Interviewer: What is the target, and where is the site?

Designer: It is the PpiC domain of the chaperone SurA from Colwellia psychrerythraea. The site spans loops and parts of neighboring helices and strands. All structures and binding changes here are computed, not measured.

Interviewer: The target sequence is: NVEYHLGHILIEFPADASQEDLAAAKTRATKVVELLNDGSDFAKIAITSSGDANALKGGDLGWKNINEMPTLFSELINDKPKDTIVGPIRTGLGYSIVKVLD

The starting minibinder, 65 residues long, is: MDPEIRRMMEAAAEADKILMARLKARYRASGDPEEKREILEEMKELKGDYERAMKELEEDDARRQ

What does L19V/E45Q do?

Designer: It brings no predicted gain. With one swap in each binder helix, the design still lacks a credible placement, so the start is retained.

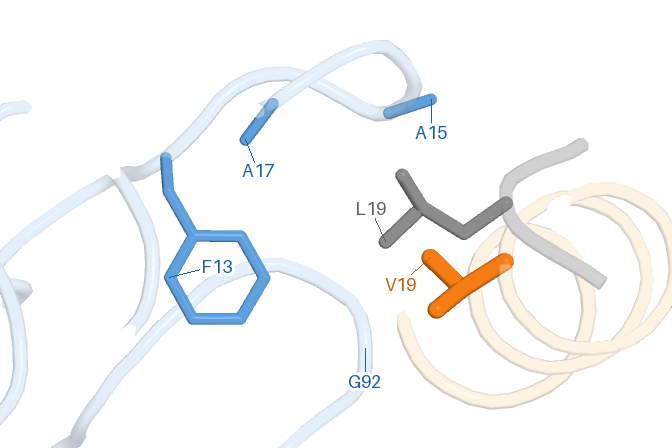
L19V near target F13, A15, A17 and G92, with the old side chain gray, the new orange and target residues blue. The close-ups each come from a single predicted structure, whose polar contacts are dashed; a bond that most other predictions lack is treated as absent in the text.

Interviewer: And E4Q/I5F, in the first helix?

Designer: Predicted affinity increases, making this the best design so far. A defined interface appears: binder Q4 hydrogen-bonds to target K64, and binder F5 rests against target K64, M69, P70 and F73. An aromatic ring plausibly suits this largely nonpolar patch, though the swaps come together.

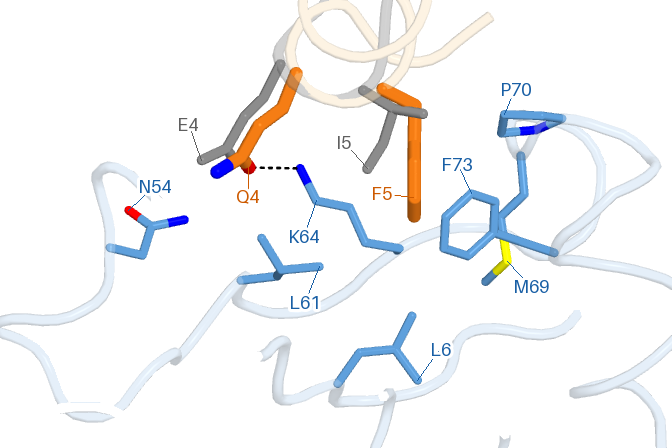
E4Q/I5F with target K64, M69, P70 and F73.

Interviewer: What about M1R?

Designer: That is a large predicted loss. Binder M1, in the opening loop, lies against target P70, and with arginine the placement becomes uncertain. A charge may suit that nonpolar contact poorly.

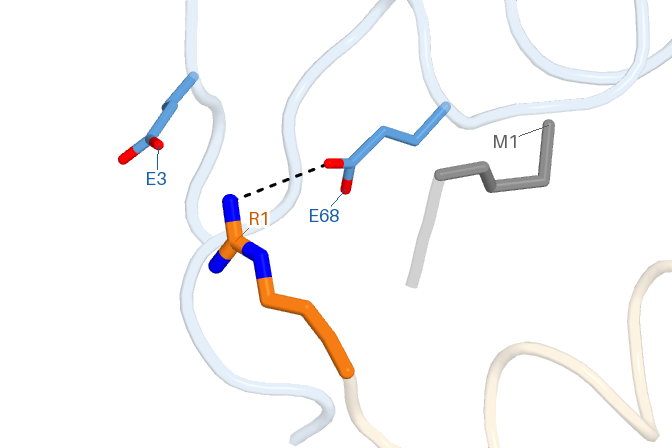
M1R near target E3 and E68, with the old binder laid onto the new pose.

Interviewer: And M1H/E56F?

Designer: It is computed to be strongly unfavorable, leaving no reliable pose. Besides replacing M1, it removes binder E56, whose hydrogen bonds from the second helix to the backbone of target T71 and L72 are impossible for a phenyl ring.

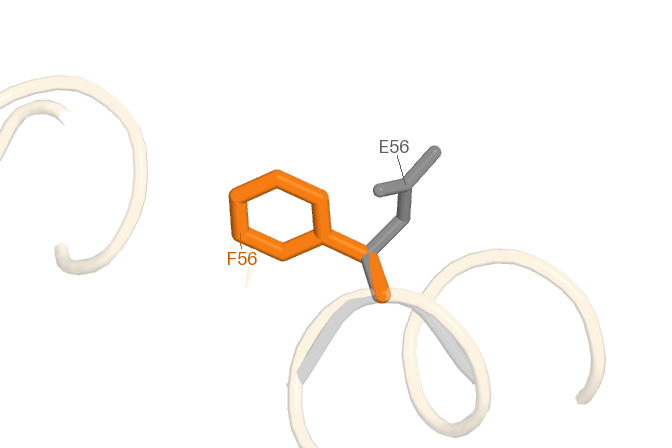
E56F, with the old binder laid onto the new pose and no target residues drawn.

Interviewer: How does D16H fare?

Designer: It gives a predicted gain and is kept. Binder D16, in the first helix, only grazes target G92, and histidine makes no lasting contact. The benefit may be indirect, as binder L19 and L23 now meet target F13 and Q19, respectively.

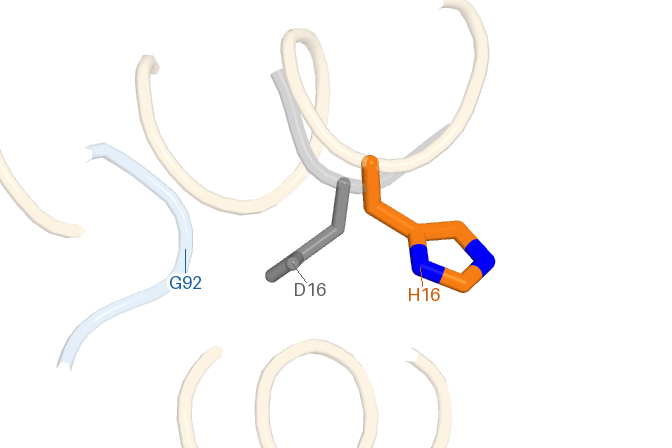
D16H beside target G92.

Interviewer: What follows from A11R/H16A?

Designer: Predicted affinity increases greatly, and both swaps carry forward. Binder R11 touches target L93 as alanine did, while binder A16 just brushes target G92. Binder R22 gains a salt bridge to target D16, but binder E45 loses one to target R90. These contacts hardly explain the size of the gain.

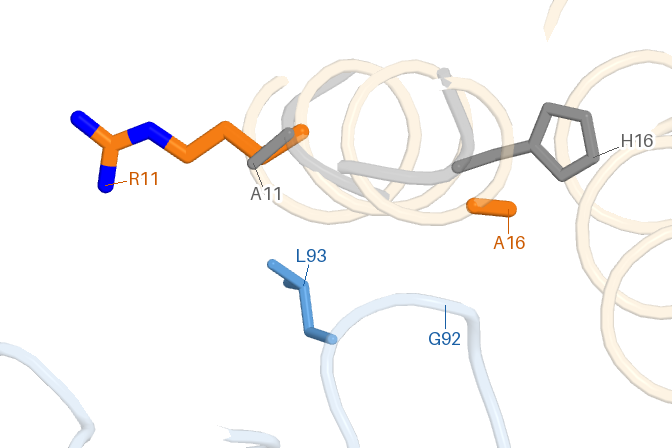
A11R/H16A with target G92 and L93.

Interviewer: What does F5I do?

Designer: It causes a large predicted loss. Isoleucine keeps target P70 but no longer reaches K64, M69 or F73. This isolates binder F5 and suggests that the patch needs the ring's breadth as well as its hydrophobicity.

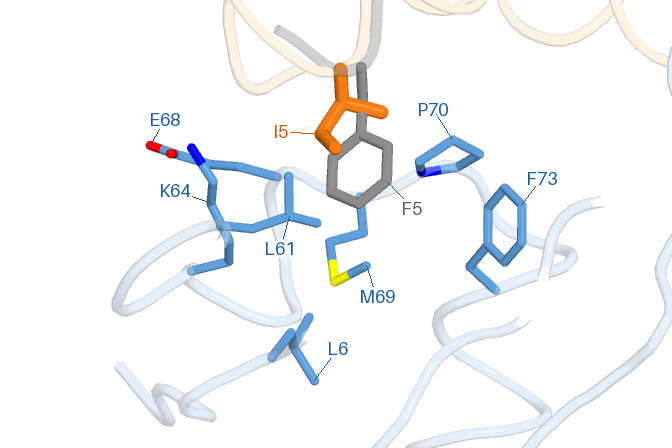
F5I among target K64, M69, P70 and F73.

Interviewer: And A12S/E42N?

Designer: Predicted affinity is about unchanged, so neither is kept. Binder position 12 trades packing on target L93 for a hydrogen bond to the G92 backbone. Binder position 42, in the second helix, loses its salt bridge to target R90 but hydrogen-bonds to Q19. The trades may cancel.

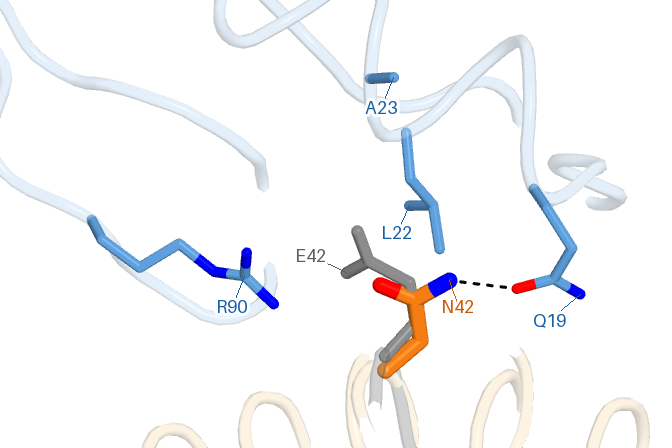
E42N with target Q19, L22 and R90.

Interviewer: What about A12Q/A16Q?

Designer: Predicted affinity decreases sharply. Binder Q12 spreads across target T91, G92 and L93, and binder Q16 meets G92, but binder L19 leaves target F13 and A17. Longer side chains against this loop may pry the helix away.

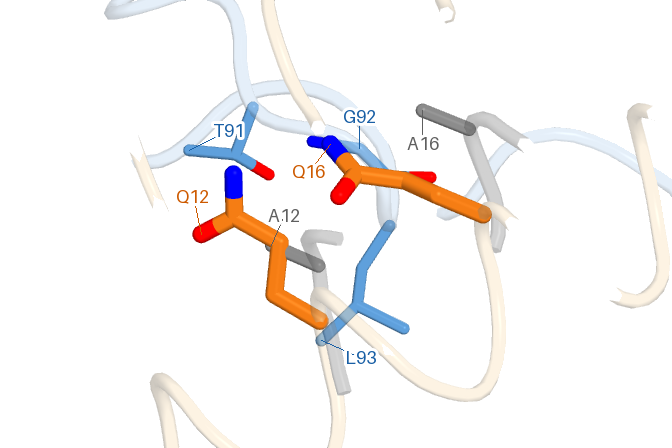
A12Q/A16Q beside target T91, G92 and L93.

Interviewer: And R11K/E42D?

Designer: The pair is computed to be unfavorable. Binder K11 still touches target L93. Binder D42 retains target L22 but loses Q19 and the R90 salt bridge, perhaps because aspartate is too short.

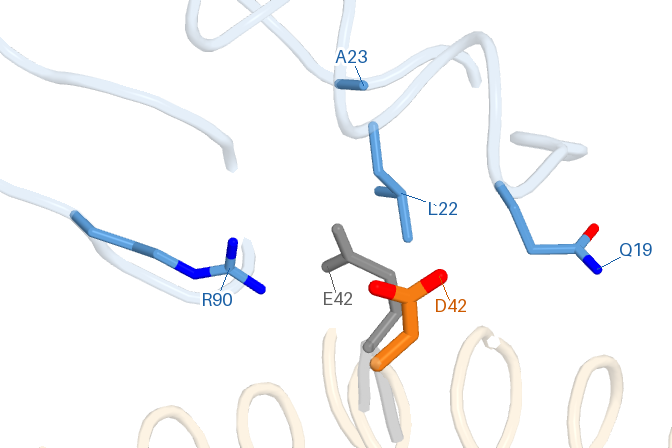
E42D with target Q19, L22 and R90.

Interviewer: How does I39S fare?

Designer: It is a predicted loss. Binder I39, in the second helix, leans on target Q19, whereas serine hydrogen-bonds to it. Covering that side chain appears to be worth more than the polar bond.

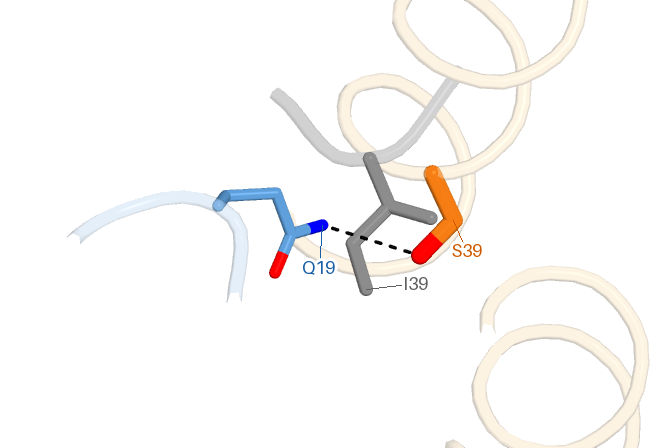
I39S beside target Q19.

Interviewer: What about Q4E/R11A?

Designer: It is computed to be roughly neutral and is not adopted. Binder E4 replaces the hydrogen bond to target K64 with a salt bridge and hydrogen-bonds to N54, while binder A11 still meets target L93. Either the arginine matters little or the glutamate compensates for its removal.

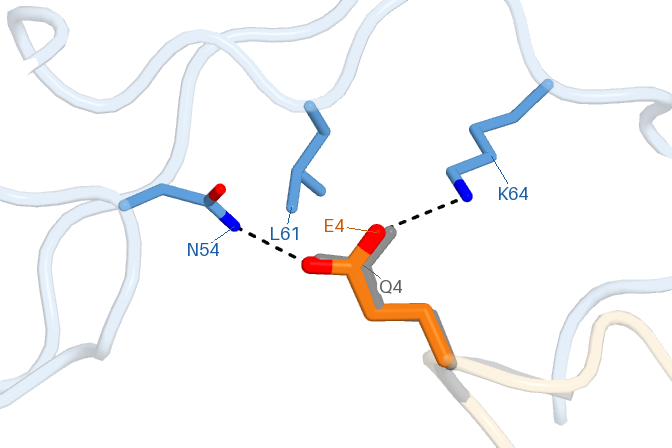
Q4E with target N54, L61 and K64.

Interviewer: And R22K/L46E?

Designer: A large predicted loss follows. Binder K22 preserves the salt bridge to target D16, and binder E46 forms one with target R90, which leucine only skimmed. However, binder L19 and L23 lose packing on target F13, A17 and S18, which may outweigh the added charge pair.

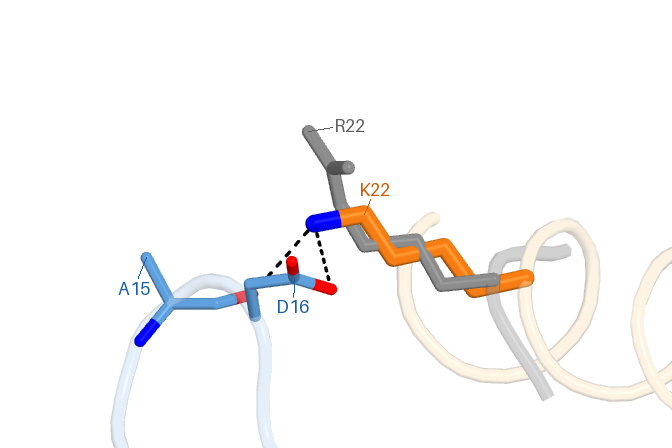
R22K beside target A15 and D16.

Interviewer: What does F5T/E56Y do?

Designer: Predicted affinity decreases steeply, and no dependable placement remains. The binder gives up both the ring covering target F73 and the carboxylate bonding to the target's T71 and L72 backbone, so either swap could contribute.

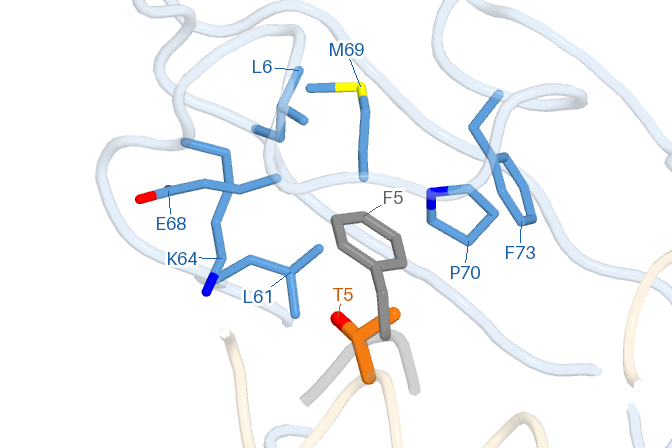
F5T with target K64, M69, P70 and F73.

Interviewer: And M9I/R11E?

Designer: That is computed to be unfavorable. Binder positions 9 and 11 still contact target P70 and L93, respectively, so their contacts don't explain it. Branched isoleucine may fit less well, or the charge reversal may cost something.

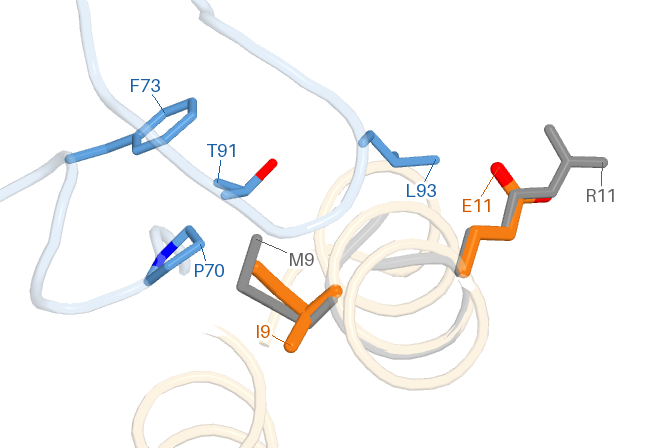
M9I/R11E with target P70, F73, T91 and L93.

Interviewer: How about Q4V/M9V?

Designer: Predicted affinity decreases. Binder V4 cannot keep the hydrogen bond to target K64, although binder V9 still reaches target P70. Valine is also a poorer helix former, which could matter at either position.

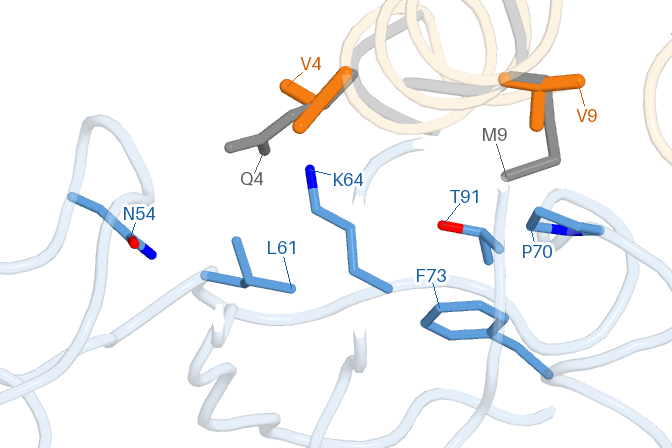
Q4V/M9V with target K64, P70 and F73.

Interviewer: And E38V/E42D?

Designer: The result is a predicted loss. Binder V38 sits against target Q19, which glutamate scarcely reached, but binder D42 again loses target Q19 and R90. The missing salt bridge is probably not the whole reason, since the neutral trial with N42 also lacks it. Asparagine's hold on Q19 may be the difference.

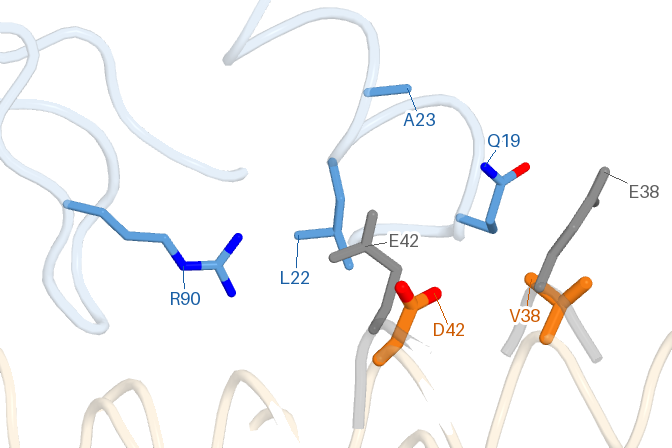
E38V/E42D with target Q19, L22 and R90.

Interviewer: Which design is best overall?

Designer: The one carrying E4Q/I5F/A11R/D16A, a large predicted gain over the start: MDPQFRRMMERAAEAAKILMARLKARYRASGDPEEKREILEEMKELKGDYERAMKELEEDDARRQ

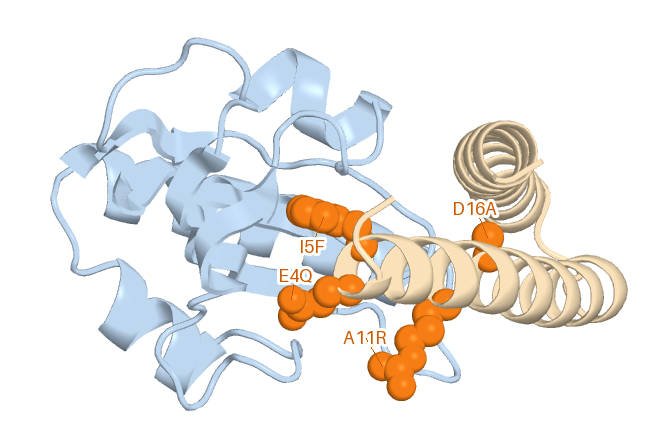
The final complex, with the target pale blue, the binder pale orange and side chains that differ from the start as orange spheres.

Interviewer: What does this target want from a binder?

Designer: The predictions most clearly favor an aromatic ring at binder position 5, over target M69, P70 and F73, with methionine at position 1 against P70 and nonpolar bulk at 39 against target Q19.

Less certainly, paired swaps favor small residues at binder positions 12 and 16, beside the target's G92 loop, and a polar partner for target K64 at position 4. They also support keeping binder M9, a glutamate at 56 for the target's T71 and L72 backbone, and a side chain at 42 that reaches target Q19. They argue against shrinking the nonpolar anchors, crowding the G92 loop, or adding polar contacts at the expense of the packing made by binder L19 and L23.